Client: The target is restriction endonuclease subunit S from Negativicutes, possibly just one domain of it. Its helical site mixes greasy side chains with lysines and polar amides. How does a 64-residue minibinder cover such a surface?

The target sequence is: MVQLGELAEIVSGSNIVRLSESQQDRKYTTADFEHDFYTMKLANPQNAIIYQQSSSMPHMSAAILSDANKEKVISQIFAIIRIDVSRLNPWYLCYLLNQSQMIAHQYSNWLQGSVIVRFSAQLMKGVKIPLPDMTVQQNIGKLYATALYQNYLEVMQANRRLNGVLSVLRDMDEQKGDK

The starting binder is: SLEWNEDMNEEELHRYYATQKTEALLALKALHRSPEDIEKAQKEAQKLFEEGKYDEAFAVAEKL

This is the structural model for those sequences.
């Protein structure tokens, strides 16, 4: 078991005061996070994990910051975890943060005995994680990220089929009264 | 096994990701199984990949 703070630099996002309308348009949103989460298999670069500090969505707390979103403004609802990829596989860490009951239990124990009522970057540094050899990490991460991405593609395909049927129904409604 | 390629169409991408899951699971199973059992499972999975039976190939690894 290794503390996450030994393997990563963890920084909370900023509370940006006096943002211009242009800067507001560059903010990293929860929609951006959801896309980075499901498509993390494709991430490049892979060394920056985005974490939702106040997530209400179970099993969707960590994603990999995509190239498309790397220049966006990160607000305080997120934290950035920059990892040493030579020691810690990024998809493996996302798997642990999203799915590990052992990690969830560590947070539960800390919150029970503390006036701190929310997860924070400082608490994350103390999280103990299992650190098997890199081959094991890579295969766990590959299995997890590939399954997420395959699920994403299948949902998109199902949505296209539904929208096709709805389009037919809308066309039929536009033709009513022709007979 | 298939390798990642930027020019892959949708069906090739599906094959690529389906095989990647099974290969990753077999590598994890290898930690607790004999080399002979893994080699047998790999050969069975490869035949199923060639037949387009990706869920069945994953089940081979899962049951190992």
């Amino acid at each position: 078991m290794v503390q996450l703070g030994e393997l990563a630099e963890i920084v909370s996002g900023s509370n940006i005061v006096r943002l211009s309308e242009s800067q507001q348009d560059r903010k990293y949103t929860t929609a951006d996070f959801e896309h980075d989460f499901y498509t993390m298999k494709l991430a490049n670069p892979q060394n920056a994990i985005i974490y939702q500090q106040s997530s209400s969505m179970p099993h969707m707390s960590a994603a990999i910051l995509s190239d498309a979103n790397k220049e966006k403004v990160i607000s305080q609802i997120f934290a950035i975890i920059r990892i040493d990829v030579s020691r810690l596989n990024p998809w493996y860490l996302c798997y642990l943060l999203n799915q590990s009951q052992m990690i969830a239990h560590q947070y539960s124990n800390w919150l029970q005995g503390s006036v701190i009522v929310r997860f924070s970057a400082q608490l994350m540094k103390g999280v103990k994680i299992p650190l098997p050899d890199m081959t094991v990490q890579q295969n766990i991460g590959k299995l997890y990220a590939t399954a997420l991405y395959q699920n994403y593609l299948e949902v998109m395909q199902a949505n296209r089929r539904l929208n096709g049927v709805l389009s037919v129904l809308r066309d039929m409604d536009e033709q009513k009264g022709d007979k | 096994s298939l390798e990642w390629n930027e020019d892959m169409n949708e069906e090739e991408l599906h094959r690529y990701y389906a095989t990647q899951k099974t290969e990753a699971l077999l590598a994890l199973k290898a930690l607790h199984r004999s080399p002979e059992d893994i080699e047998k499972a790999q050969k069975e999975a490869q035949k199923l990949f060639e037949e387009g039976k990706y869920d069945e190939a994953f089940a081979v690894a899962e049951k190992l």

Consultant: It must shield hydrocarbon from water without leaving buried polar groups unpartnered. The structures and binding changes here are all computed predictions, unconfirmed by measurement.

Along the binder's first helix, E10 forms a salt bridge with target R160, Y17 rests against target K41, T146, Y149 and L153, and Q20 and K21 hydrogen-bond to target K142 and Q150, respectively. Binder A24 and L28 cover the target's stretch from V136 to L143, and F58, on the binder's third helix, also meets target L143. Each candidate is compared with the baseline, the best design so far.

Client: Do E10A and A18L undermine what the starting binder does well?

Consultant: Yes, they are predicted to undermine it severely. Binder E10 gives up the charge that pairs with target R160, while A18, which grazes target Q150 from the same helix, becomes bulkier. No reliable bound arrangement emerges, so lost attraction and crowding are both possible causes.

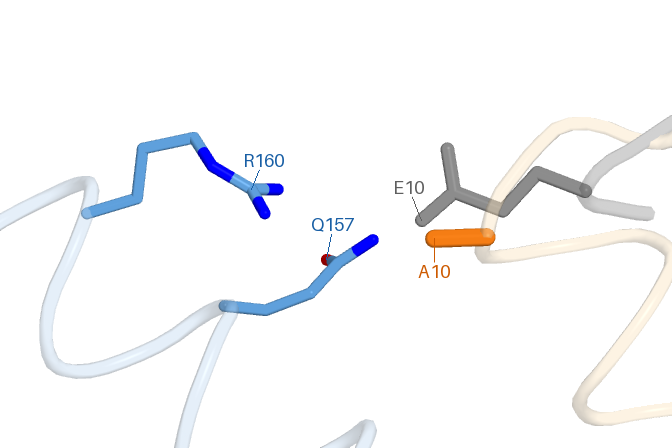
E10A is shown near target Q157 and R160, with the old side chain gray, the new one orange and target residues blue. Dashes in these pictures mark polar contacts in a single prediction; the discussion ignores those that don't recur across predictions.

Client: Is binding preserved with L28S and L31W?

Consultant: No, predicted binding is greatly reduced. In the baseline, binder L28 nestles against target V136, N139 and I140, while binder L31 only brushes that valine. The candidate cannot be placed with confidence. Serine may leave the greasy patch uncovered, or tryptophan may not fit beside it.

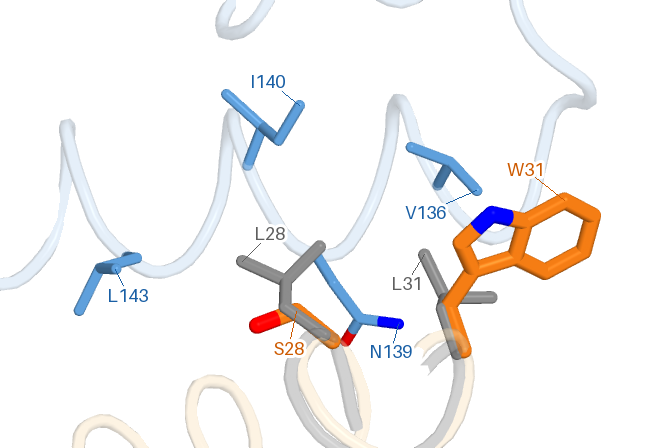
L28S and L31W are overlaid on the earlier pose beside target V136, N139, I140 and L143.

Client: How would you rate L28N alone?

Consultant: Harmful to predicted binding, most likely. Asparagine is close to leucine in size, but offers a polar amide to target V136 and I140. The bound position is again uncertain, though the result suggests that this patch needs hydrocarbon.

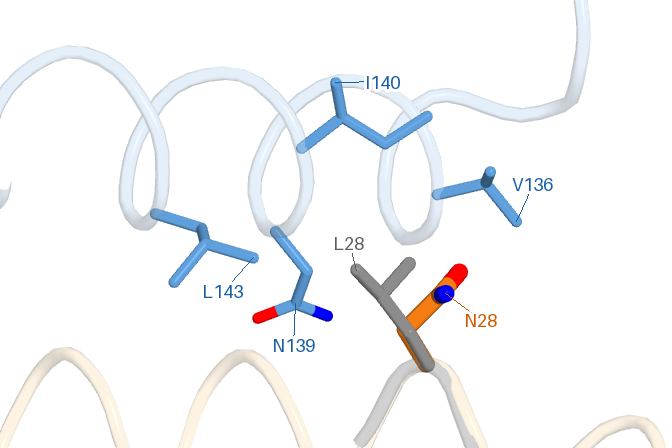
L28N is overlaid on the earlier pose beside target V136, N139, I140 and L143.

Client: If Q20E goes into the binder, is the complex more or less stable?

Consultant: More stable, by prediction, and this becomes the baseline. Glutamine's hydrogen bond to target K142 gives way to salt bridges with target K41 and K142, plus contact with T146. A similarly shaped but negative side chain probably suits those lysines. Binder E23 also pairs with target K142 and binder A24 reaches target N139, while binder E10 loses its bridge to target R160.

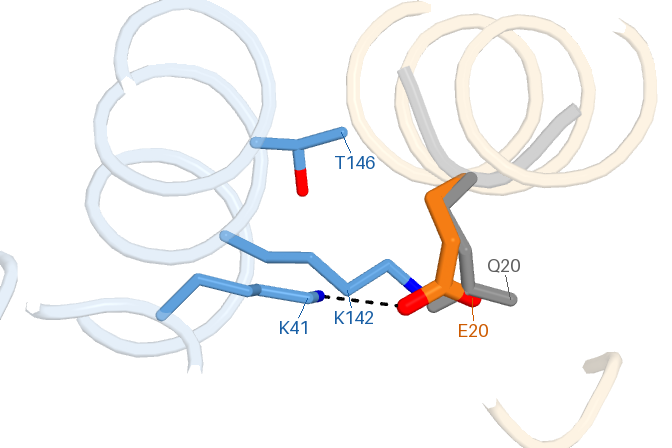
Q20E is shown with target K41, K142 and T146.

Client: Is K21A predicted to strengthen or weaken binding?

Consultant: It is predicted to weaken it sharply. Binder K21 lies along target L143, T146 and A147 and hydrogen-bonds to Q150, whereas alanine barely reaches L143 and T146. Binder E20 also loses its bridge to target K142, although binder E10 regains its own. The cost may therefore involve neighboring contacts as well as the lysine itself.

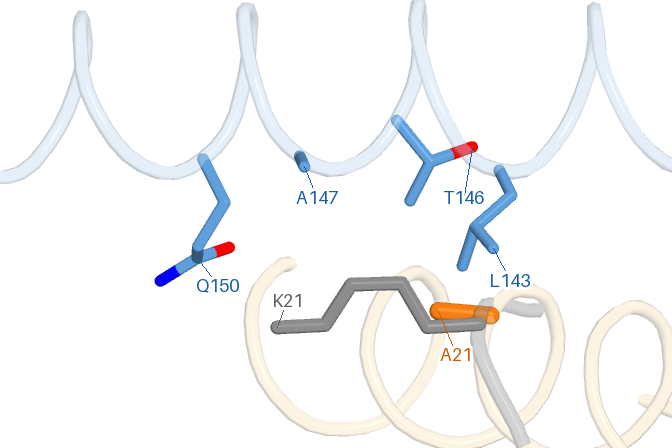
K21A is shown with target L143, T146, A147 and Q150.

Client: Does L25V build on the baseline or undermine it?

Consultant: It undermines it, according to the prediction. Both side chains touch target L143 from the first helix, and the candidate even adds contacts elsewhere, including binder L31 against target V136. The contacts don't explain the loss, though valine's lower preference for helices could contribute.

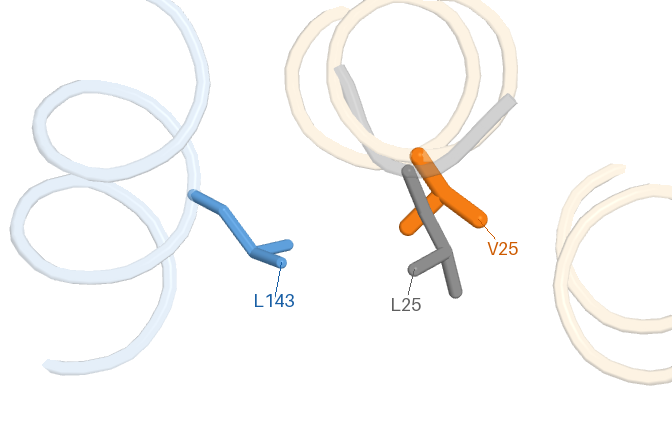
L25V is shown with target L143.

Client: Is binding preserved with Y17L and K40A?

Consultant: Preserved and improved, the prediction says, so both join Q20E in the baseline. Binder Y17, which by now leans on target Q150, becomes a leucine lying against target T146, Y149 and Q150. Binder position 40, on the second helix, has no lasting target contact either way. Binder E20 loses its touch on target T146, and binder E23 its bridge to target K142. A better-fitting leucine is plausible, but neither mutation is tested alone.

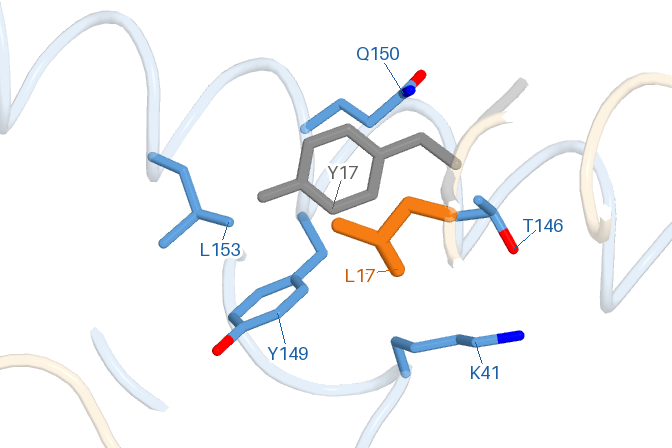
Y17L is shown with target K41, T146, Y149, Q150 and L153.

Client: How would you rate W4F with L13Y?

Consultant: Most likely harmful to computed binding. Binder W4, in a loop, skims target L42, and phenylalanine keeps no steady contact. On the first helix, binder L13 meets target L153, whereas tyrosine meets Y149 instead. Losing the leucine pairing may matter, but the loop mutation could contribute too.

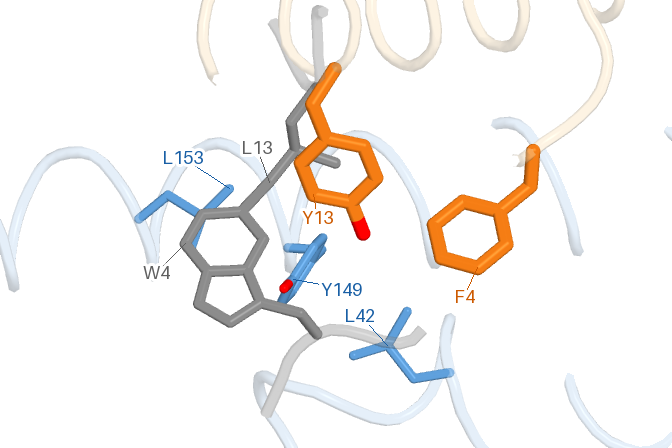
L13Y and W4F are shown with target L42, Y149 and L153.

Client: With A18S and A27G, is the complex more or less stable?

Consultant: Much less stable, as modelled. These binder alanines only graze target Q150 and N139, respectively, and the candidate has no trustworthy placement. Serine and especially glycine favor helices less than alanine does, so the pair may loosen the helix that carries the interface.

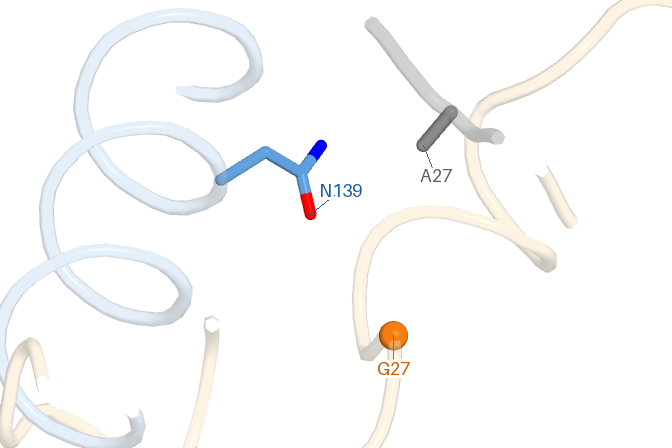
A27G is overlaid on the earlier pose beside target N139.

Client: Should L25H strengthen or weaken binding?

Consultant: It is predicted to weaken it greatly. Binder L25 only brushes target L143 in this baseline, and histidine makes no persistent contact. So small a contact change hardly explains the drop. Taken with L25V, it suggests that leucine's shape and greasiness support the local structure.

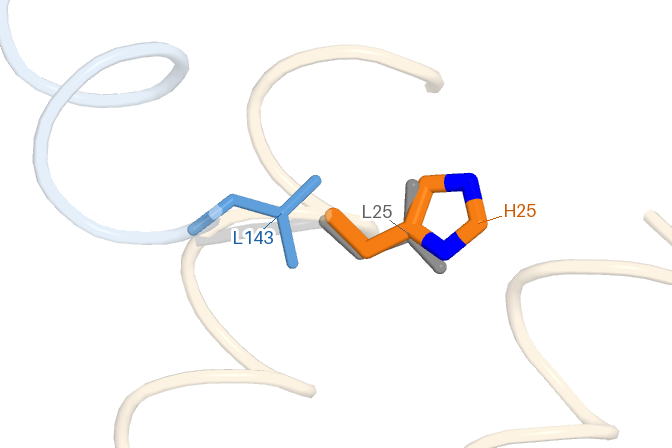
L25H is shown with target L143.

Client: Do E20W and A24L add to the baseline's strengths or undermine them?

Consultant: They are expected to undermine them badly, and the binder sits differently. Position 20 trades its salt bridges with target K41 and K142 for packing against K41, L42, T146, Y149 and L153. Binder position 24 moves from target N139, K142 and L143 to T146, A147 and Q150. Lost charge, added bulk or both may displace the helix, and the new packing apparently does not compensate.

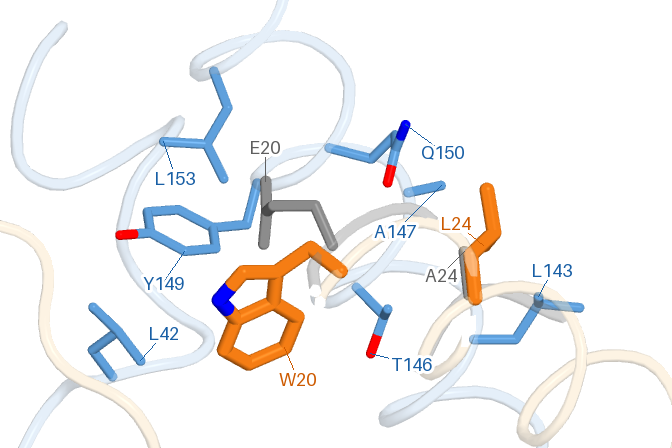
E20W and A24L are shown near target L42, T146, Y149, Q150 and L153, with the old binder overlaid on the new pose.

Client: Is binding preserved with L2M?

Consultant: Yes, predicted binding is essentially preserved. Neither side chain at this binder loop position steadily engages the target, which probably explains the indifference. The baseline keeps leucine.

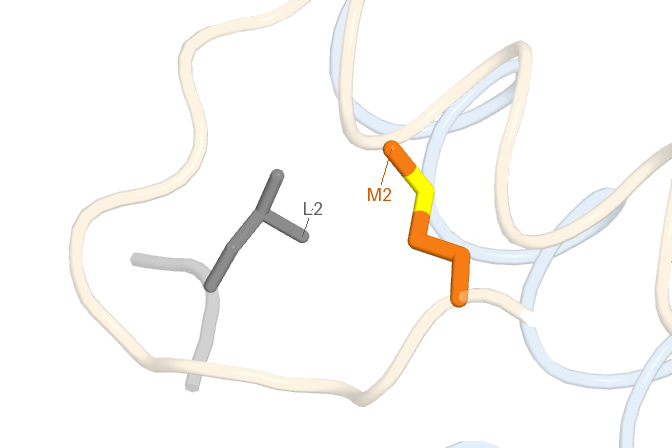
L2M is shown with the old binder overlaid on the new pose and no target residue close enough to draw.

Client: How would you rate L2A together with K21A?

Consultant: Neutral for predicted binding, most likely, and neither is carried forward. Binder position 2 still has no steady contact. A21 gives up lysine's hydrogen bond to target Q150 and most of its packing, while binder A27 and L31 settle against target N139 and V136, respectively.

Unlike in the earlier K21A candidate, binder E20 keeps its bridge to target K142, which may soften the loss. But the baseline now differs and L2A is present, so the source of this tolerance is unresolved.

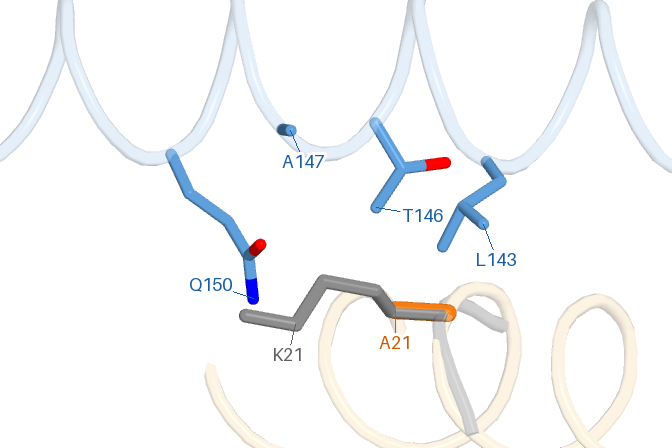
K21A is shown with target L143, T146, A147 and Q150.

Client: If H14Q goes in, is the complex more or less stable?

Consultant: About equally stable in the prediction, so the baseline stands. Although binder position 14 lies on the first helix, neither histidine nor glutamine holds a contact with the target.

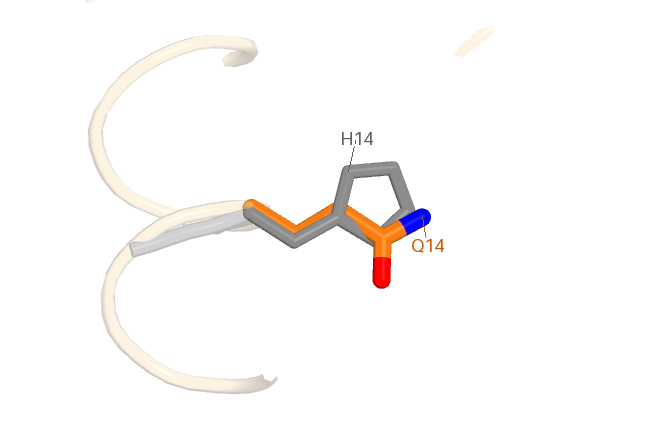
H14Q is shown with no target residue close enough to draw.

Client: Are A18N and E20Y predicted to strengthen or weaken binding?

Consultant: They are predicted to weaken it greatly, leaving no dependable bound arrangement. Tyrosine lacks the charge that binder E20 offers target K41 and K142, and asparagine puts a poorer helix former beside target Q150. Either could be responsible.

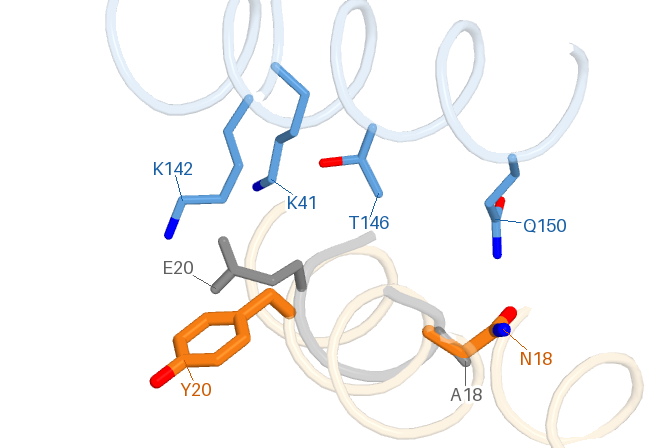
E20Y and A18N are overlaid on the earlier pose beside target K41, K142, T146 and Q150.

Client: Which design is best overall?

Consultant: The one carrying Y17L, Q20E and K40A. Its predicted binding is far better than the starting binder's, and its interface is modelled with confidence.

Its sequence is: SLEWNEDMNEEELHRYLATEKTEALLALKALHRSPEDIEAAQKEAQKLFEEGKYDEAFAVAEKL

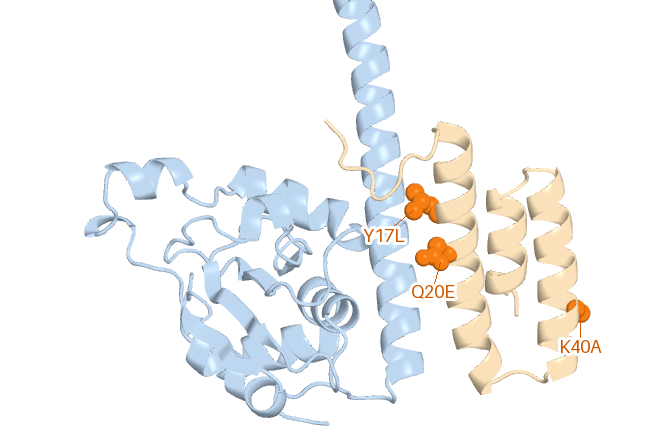
The final complex is shown with the target pale blue, the binder pale orange and the side chains that differ from the start as orange spheres.

Client: What does this target want from a binder?

Consultant: The predictions favor a helix that combines aliphatic packing with a well-placed negative charge. The clearest evidence supports binder E20 by target K41 and K142, and binder L28 against target V136 and I140. Leucine is also preferred at binder position 25, despite its light contact.

The favored design also sets binder L13 against target L153, binder L17 against target T146, Y149 and Q150, and the binder's small A24 and aromatic F58 against target L143, though their individual contributions are not isolated. Binder K21 adds packing and a hydrogen bond to target Q150, but its importance depends on context.

The predictions argue against polar residues at binder position 28 and valine or histidine at 25. More tentatively, since these mutations come in pairs, they disfavor aromatics at 20 and replacing the alanines at 18, 24 and 27.